We start with a nanobody set against an AraC effector-binding domain-containing protein.

Here is the target: MEPEIKSKSVFTVVGMKYRGKNENNEVPQFWDKFVPRMNEIKHAVGPAYGVMDNYDEKSGEFDYVAGLEVDSTADIPKGMVSMDVPERTYAVFTCTLPTLFEAFQHAYKTWLPQSGYKRAEGPEFEFYDENFNPEDENSKMYIYIPVVKT

And here is our starting design: QVQLQESGGGLVQTGGSLRLSCKASGRTFSRYDMAWSRQAPGKQREFVASITSRYNRIYYSGSVKGRFTVSRDNAKETVYLQMNDLKPEDSAVYYCAAEEFPGYDGGYDGYTYWGRGTQVTVSS

The predicted pose of the binder on its target:
Amino acid sequence: MEPEIKSKSVFTVVGMKYRGKNENNEVPQFWDKFVPRMNEIKHAVGPAYGVMDNYDEKSGEFDYVAGLEVDSTADIPKGMVSMDVPERTYAVFTCTLPTLFEAFQHAYKTWLPQSGYKRAEGPEFEFYDENFNPEDENSKMYIYIPVVKT
Amino acid sequence: QVQLQESGGGLVQTGGSLRLSCKASGRTFSRYDMAWSRQAPGKQREFVASITSRYNRIYYSGSVKGRFTVSRDNAKETVYLQMNDLKPEDSAVYYCAAEEFPGYDGGYDGYTYWGRGTQVTVSS
Repeated sequence: MEPEIKSKSVFTVVGMKYRGKNENNEVPQFWDKFVPRMNEIKHAVGPAYGVMDNYDEKSGEFDYVAGLEVDSTADIPKGMVSMDVPERTYAVFTCTLPTLFEAFQHAYKTWLPQSGYKRAEGPEFEFYDENFNPEDENSKMYIYIPVVKT
Repeated sequence: QVQLQESGGGLVQTGGSLRLSCKASGRTFSRYDMAWSRQAPGKQREFVASITSRYNRIYYSGSVKGRFTVSRDNAKETVYLQMNDLKPEDSAVYYCAAEEFPGYDGGYDGYTYWGRGTQVTVSS
């Protein structure tokens, strides 16, 4: 699997934040909380994201934001946050929900070591475009891994 | 440097269960992706399961999926492999491995620490 290498400008996500370790597979269940509230995000301009950041090496905790791209942070709904995702170059891999972890394993264990890139600082994320259908296990989605040429 | 010590192997009947542990020492455990591999006599070492340091991503080989569960406890610096519904073909020396998470300081270089292994024997 060869990724597409893409530059992506800074963008902002508004959504719900999970903080934990995902030890009991909480992240998929967290989407069940977020999906019914998506229409509250008044300034949504784009697709859905699952953004991972702020990993604490000692505790193993991280932030996961399930959200929508916005063009304004005015009117953030109660219990939601905004998150700026910095401008970066990404390795972009295509996958499906059932193959999501396999795609991350491939990216980090197989592709990255041979790629001429290293992992850049910054969030990594799942990207769900307008064609994504969560009821279809074959529906395409993407993972974005921040990279920098070595 | 990290040192890895596996434990919990032994003799078990087909259909039984075992829980392996791998204790890490020497460096911050939470920086490492952890994996289990196994090697039966006369066979190549094969991947069993892995769990990442970041985001707790878990992957299983097809031969163990649904029967084995990998987990980690960063406070105890330990990774576990719960093996259920064991079969004779699961008999092997089980090895724990640790690999650093790739970051700004270089690409993923294949740098891996291995334990000495623990024997699992499944009788019919």

Residues are numbered sequentially along each chain, not by an antibody scheme. However plausible they look, the structures and binding effects are computed, not measured.

The binder engages with all three loops. In CDR2, Y55 rests against target M52, F62 and E124, while R57 lies along target F101 and F104 and forms a salt bridge with E124. In CDR1, R31 and D33 pair with target E57 and K109, respectively. CDR3 reaches the target's helical stretch from Y108 to P113. Each trial builds on the best design so far, the current lead.

## Trial 1: Y55F

Status of Y55F: predicted affinity falls below that of the starting design. Binder Y55 meets target M52, F62 and E124, but with phenylalanine no reliable pose emerges. Only the hydroxyl is missing, which suggests that this partly polar site needs it.

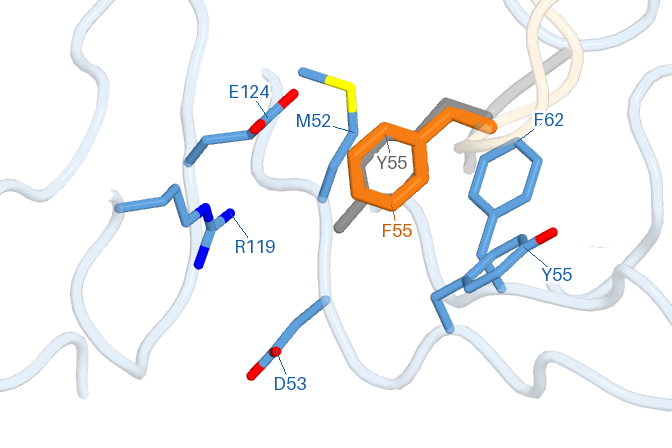
Y55F near target M52, F62 and E124, with the old side chain gray, the new one orange and target residues blue. Throughout, dashed lines are the polar contacts of just the one model drawn; only those that persist from model to model count as bonds in the text.

## Trial 2: Y59I/Y104L

Now it is Y59I/Y104L under evaluation, and the result is a far tighter predicted binder. Binder I59 keeps the tyrosine's contacts with target E102 and Q105 and adds F101, a natural hydrophobic partner. Binder L104 gives up target E121 and only grazes P113, and binder E99 loses its salt bridge to target K109. We cannot credit either replacement alone, and both go forward.

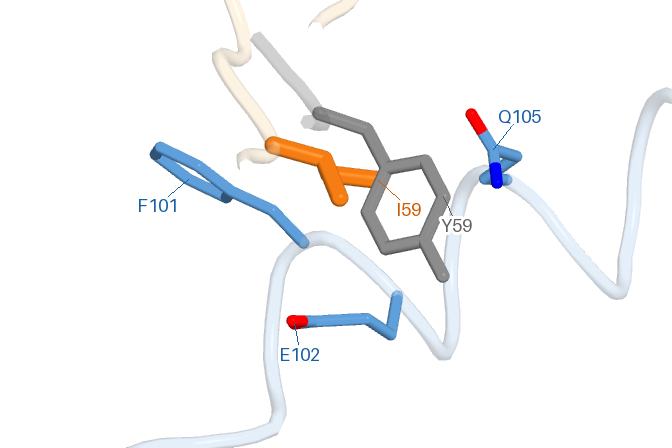
Y59I beside target F101, E102 and Q105.

## Trial 3: F101L/G103D

The verdict on F101L/G103D is essentially unchanged predicted binding. Binder L101 keeps target Y108 and adds K109, while position 103 trades a glancing contact with target P113 for one with R119. Binder E99 regains its salt bridge and L104 meets target R119, yet these additions bring no net gain. The current lead stays.

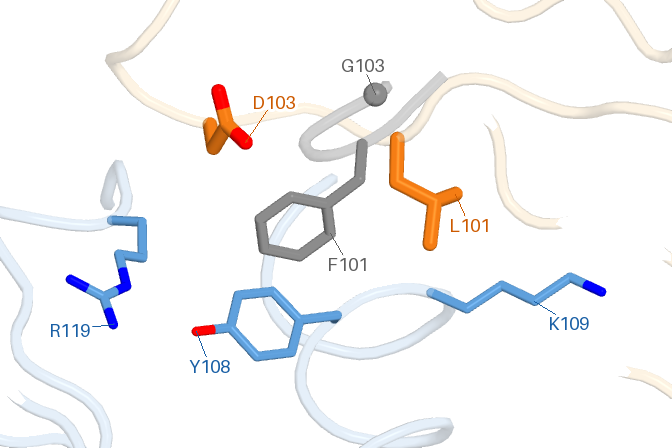
F101L/G103D with target Y108, K109 and R119.

## Trial 4: Y55W/Y111F

For binding to the target, Y55W/Y111F is predicted to be very harmful. In the current lead, binder Y55 touches target M52, Y55, F62 and E124, and binder Y111 touches target K109. The variant cannot be placed reliably. Tryptophan may be too bulky, though the paired replacement clouds the cause.

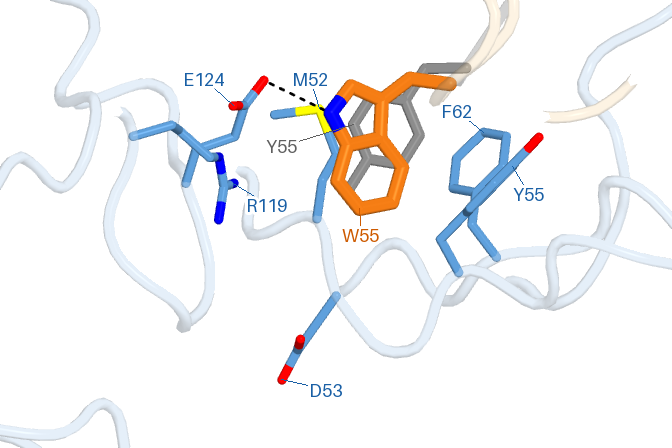
Y55W among target M52, Y55, F62 and E124.

## Trial 5: Y55V

With Y55V installed, we expect a far inferior binder. No dependable pose remains, and short, branched valine probably cannot span the surface that tyrosine covers between target M52, F62 and E124.

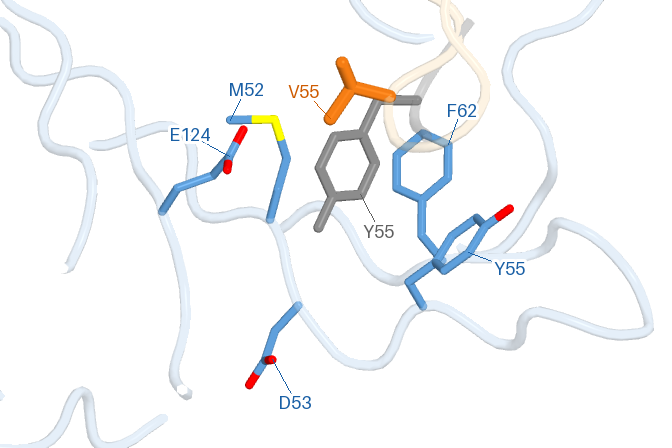
Y55V laid onto the earlier design's pose, near target M52, F62 and E124.

## Trial 6: R57Y

Status of R57Y: predicted affinity drops sharply from the current lead. Binder R57 offers a long chain to target F101 and F104 and a positive charge to E124. Tyrosine cannot form that salt bridge, which may be why its binding geometry is uncertain.

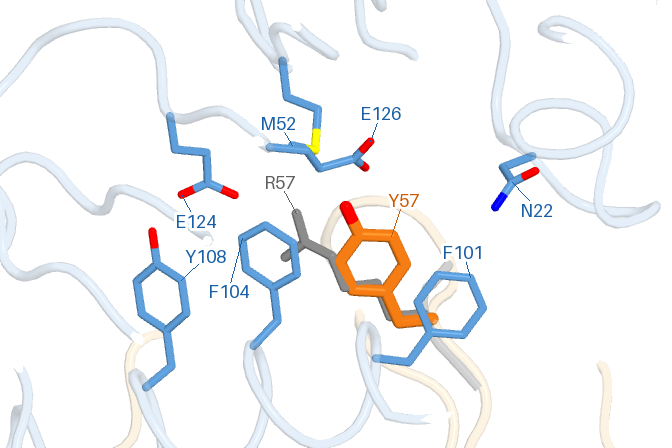
R57Y with target F101, F104 and E124.

## Trial 7: S30G

Here it is S30G being evaluated, and the modelled binder is much tighter. Glycine loses the serine's hydrogen bond to the backbone of target E57 but keeps its own backbone bond to target Y55. Meanwhile N74, in the binder's framework, gains hydrogen bonds to target Y55 and the E57 backbone. Removing the side chain plausibly lets N74 approach. We carry S30G forward.

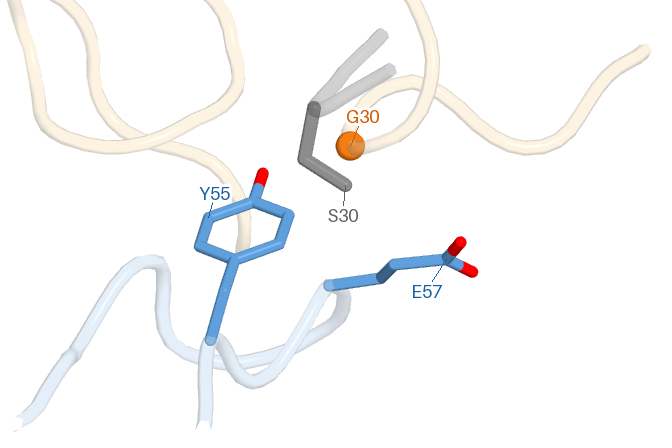
S30G beside target Y55 and E57.

## Trial 8: R57K

The verdict on R57K is reduced predicted binding. Like arginine, lysine lies against target F101 and F104 and pairs with E124, so the contacts do not explain the loss. Perhaps arginine's broad, flat tip fits better.

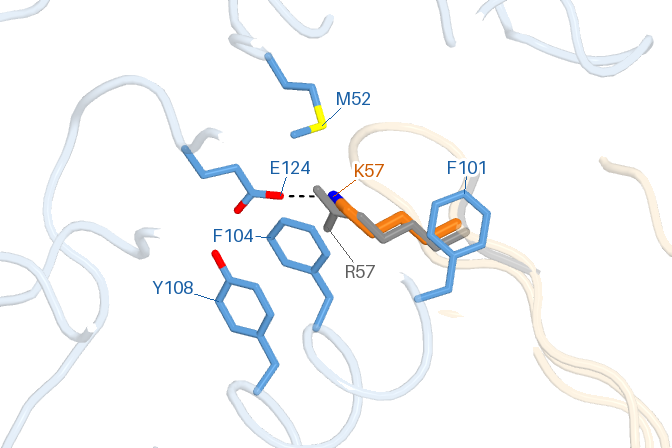
R57K near target F101, F104 and E124.

## Trial 9: S50G/G103S

For computed binding, S50G/G103S is harmful. Binder position 50 loses a faint contact with target Q105, while position 103, previously without a consistent partner, brushes target Y108 and P113. Such marginal changes offer no clear explanation.

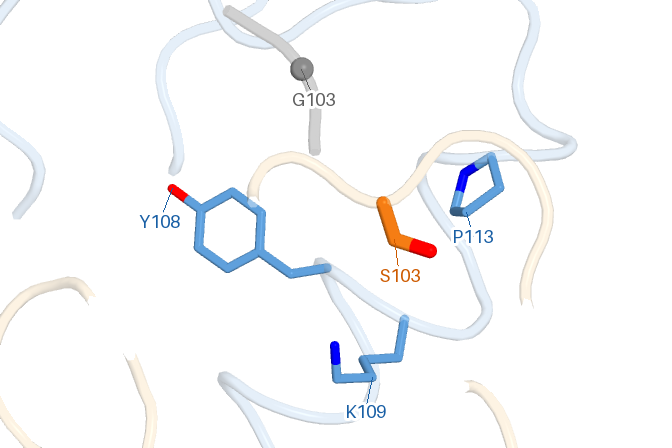
G103S near target Y108, K109 and P113, with the old binder laid onto the new pose.

## Trial 10: G106R

With G106R installed, we expect a roughly equivalent binder. Where glycine has no lasting contact, arginine hydrogen-bonds to the backbone of target K109 and rests on P113. The cost of ordering a flexible side chain may cancel the gain. We keep glycine.

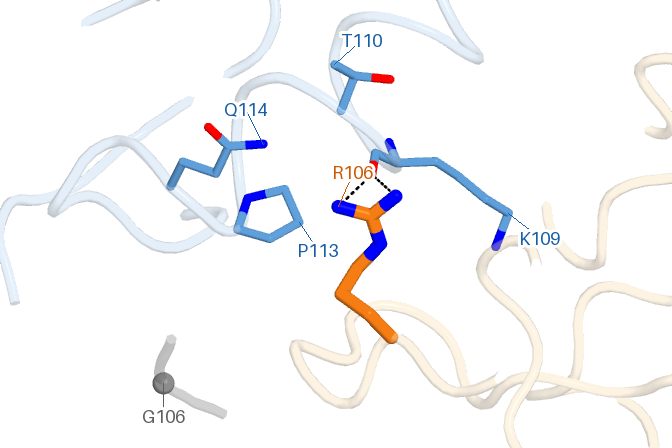
G106R near target K109 and P113, with the old binder laid onto the new pose.

## Trial 11: G30H/R54K

Status of G30H/R54K: predicted affinity is greatly diminished. Binder H30 touches and hydrogen-bonds to target E57, but its backbone bond to target Y55 is gone. The pose shifts, binder N74 loses its hydrogen bonds, and binder Y55 gains a backbone bond to target N22. Binder K54, like arginine, sits against target Y55 near the similarly charged R119. Crowding at position 30 is plausible, but the replacements are not tested separately.

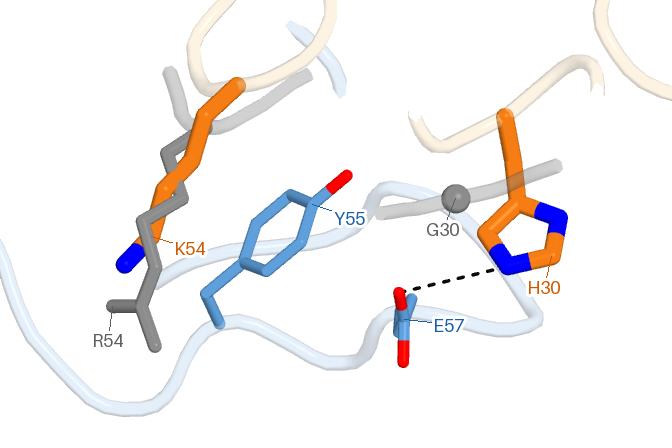
G30H/R54K with target Y55 and E57.

## Trial 12: G103R

This time it is G103R under evaluation, and the binder is predicted to be about as tight as the current lead. Glycine has no stable partner here, and arginine only skims target K109 and P113, apparently too lightly to matter. We leave it behind.

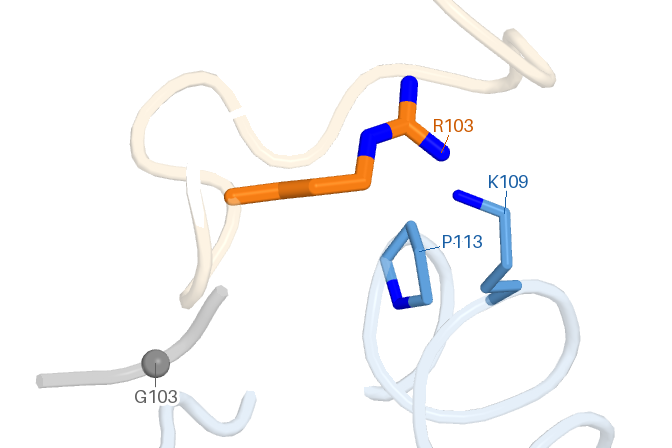
G103R near target K109 and P113, with the old binder laid onto the new pose.

## Trial 13: L104F

The verdict on L104F is about the same predicted binding. In the current lead, binder L104 leans on target R119, whereas phenylalanine holds no consistent contact. That packing seems to contribute little, and leucine stays.

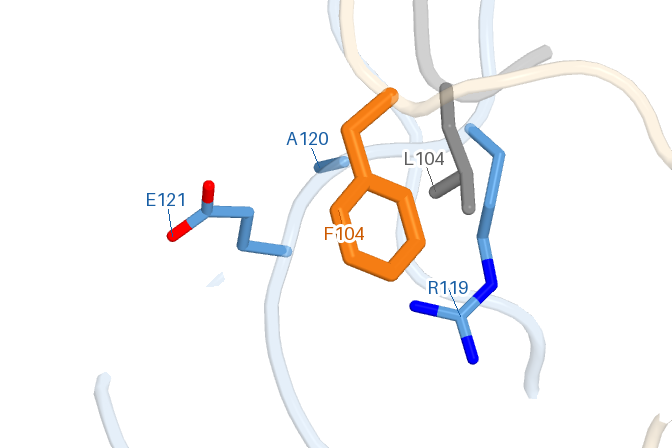
L104F with target R119, A120 and E121.

## Trial 14: S50T/Y55N

For modelled binding, S50T/Y55N is severely harmful. Binder S50 only grazes target Q105, while binder Y55 nestles against target M52, F62 and E124. Replacing both leaves no trustworthy pose. Losing the tyrosine is the likelier cause, given the single replacements there, though S50T may contribute.

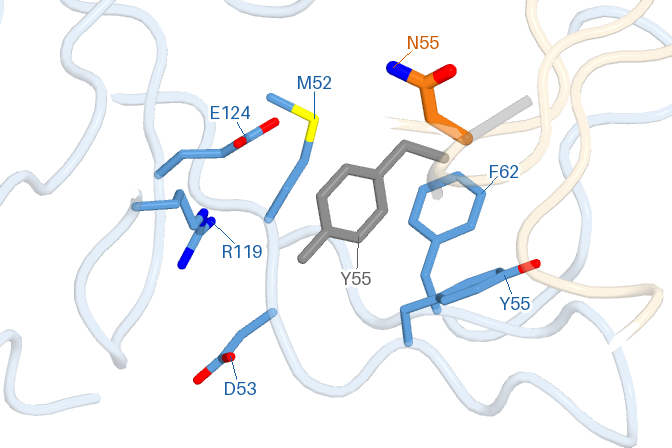
Y55N among target M52, F62 and E124.

## Trial 15: Y55V

With Y55V installed, now alongside G30, the prediction is again a far inferior binder. The tyrosine's packing against target M52, F62 and E124 gives way to an uncertain pose. The gain from S30G apparently cannot compensate.

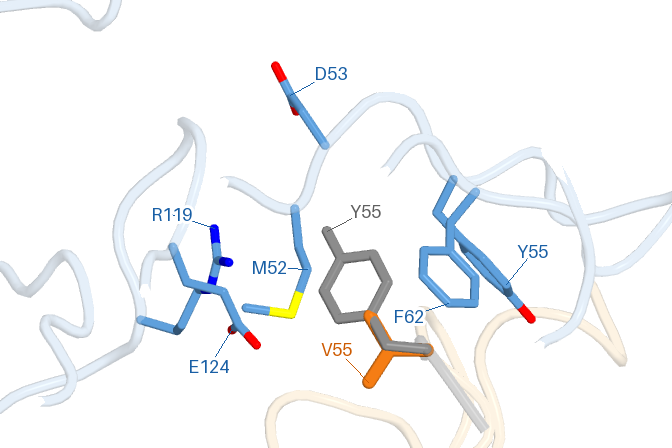
Y55V beside target M52, F62 and E124.

## Trial 16: G30L/L104R

Status of G30L/L104R: computed affinity is diminished. Binder L30 keeps the backbone bond to target Y55 and adds packing with E57, K58 and G60. Binder R104 leaves target R119, possibly repelled, and just reaches P113. Binder S50 gains a hydrogen bond to target Q105, and binder N56 moves from target K21 to N22. But binder N74 again loses its hydrogen bonds, which may outweigh the additions.

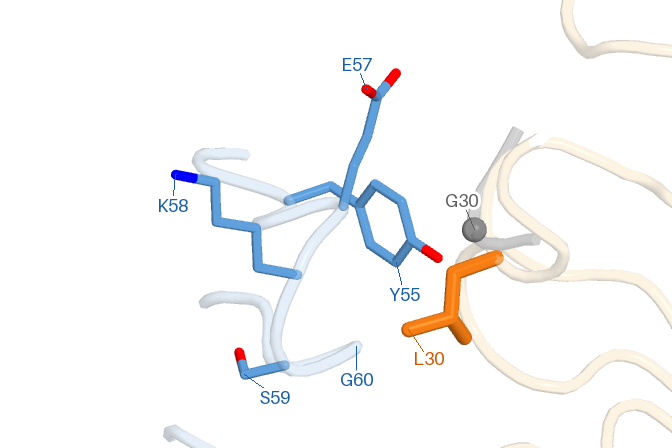
G30L with target Y55, E57, K58 and G60.

## Trial 17: F101D

It is F101D that we evaluate now, and the result is a tighter predicted binder. The phenylalanine lies against target Y108 and R119, while aspartate scarcely meets K109. Binder R54, however, gains a hydrogen bond to target Y108 and a salt bridge with E124. Removing the ring may give that arginine room to engage. We keep F101D.

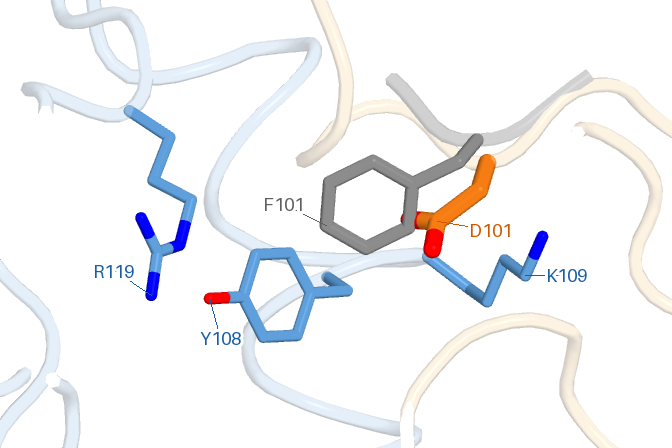
F101D near target Y108, K109 and R119.

## What this target wants

The best design carries S30G/Y59I/F101D/Y104L. It is predicted to bind far better than the start, with a confidently modelled interface.

Its sequence is: QVQLQESGGGLVQTGGSLRLSCKASGRTFGRYDMAWSRQAPGKQREFVASITSRYNRIIYSGSVKGRFTVSRDNAKETVYLQMNDLKPEDSAVYYCAAEEDPGLDGGYDGYTYWGRGTQVTVSS

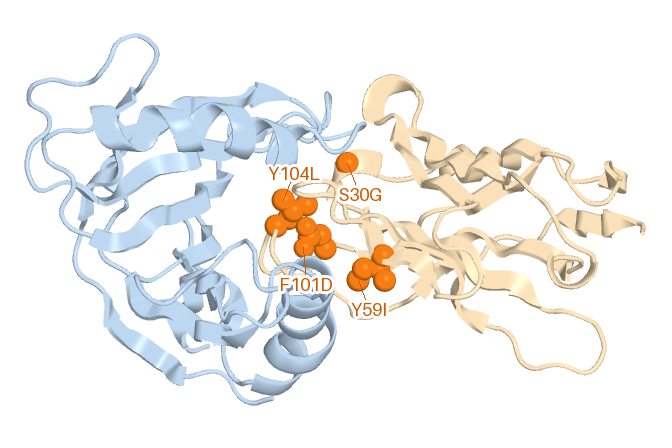
The whole final complex, with the target pale blue, the binder pale orange and side chains that differ from the start as orange spheres.

The predictions favor an interface anchored by CDR2. They call for tyrosine at binder position 55, against target M52, F62 and E124, and arginine at binder position 57, against target F101, F104 and E124. Avoid even conservative replacements at either. Isoleucine at binder position 59 appears to suit the target helix around F101, although its benefit is seen only together with Y104L.

They also favor leaving room for other residues to work. Glycine at binder position 30 accompanies hydrogen bonds from framework N74, which are absent with serine, histidine and leucine. Aspartate at binder position 101 accompanies a better-engaged binder R54. The CDR1 salt bridges to target E57 and K109 persist, though no trial tests them.

Single replacements with larger side chains at binder positions 103, 104 and 106 bring no predicted gain. Above all, avoid adding bulk for extra contacts where it may displace a neighbor's hydrogen bonds.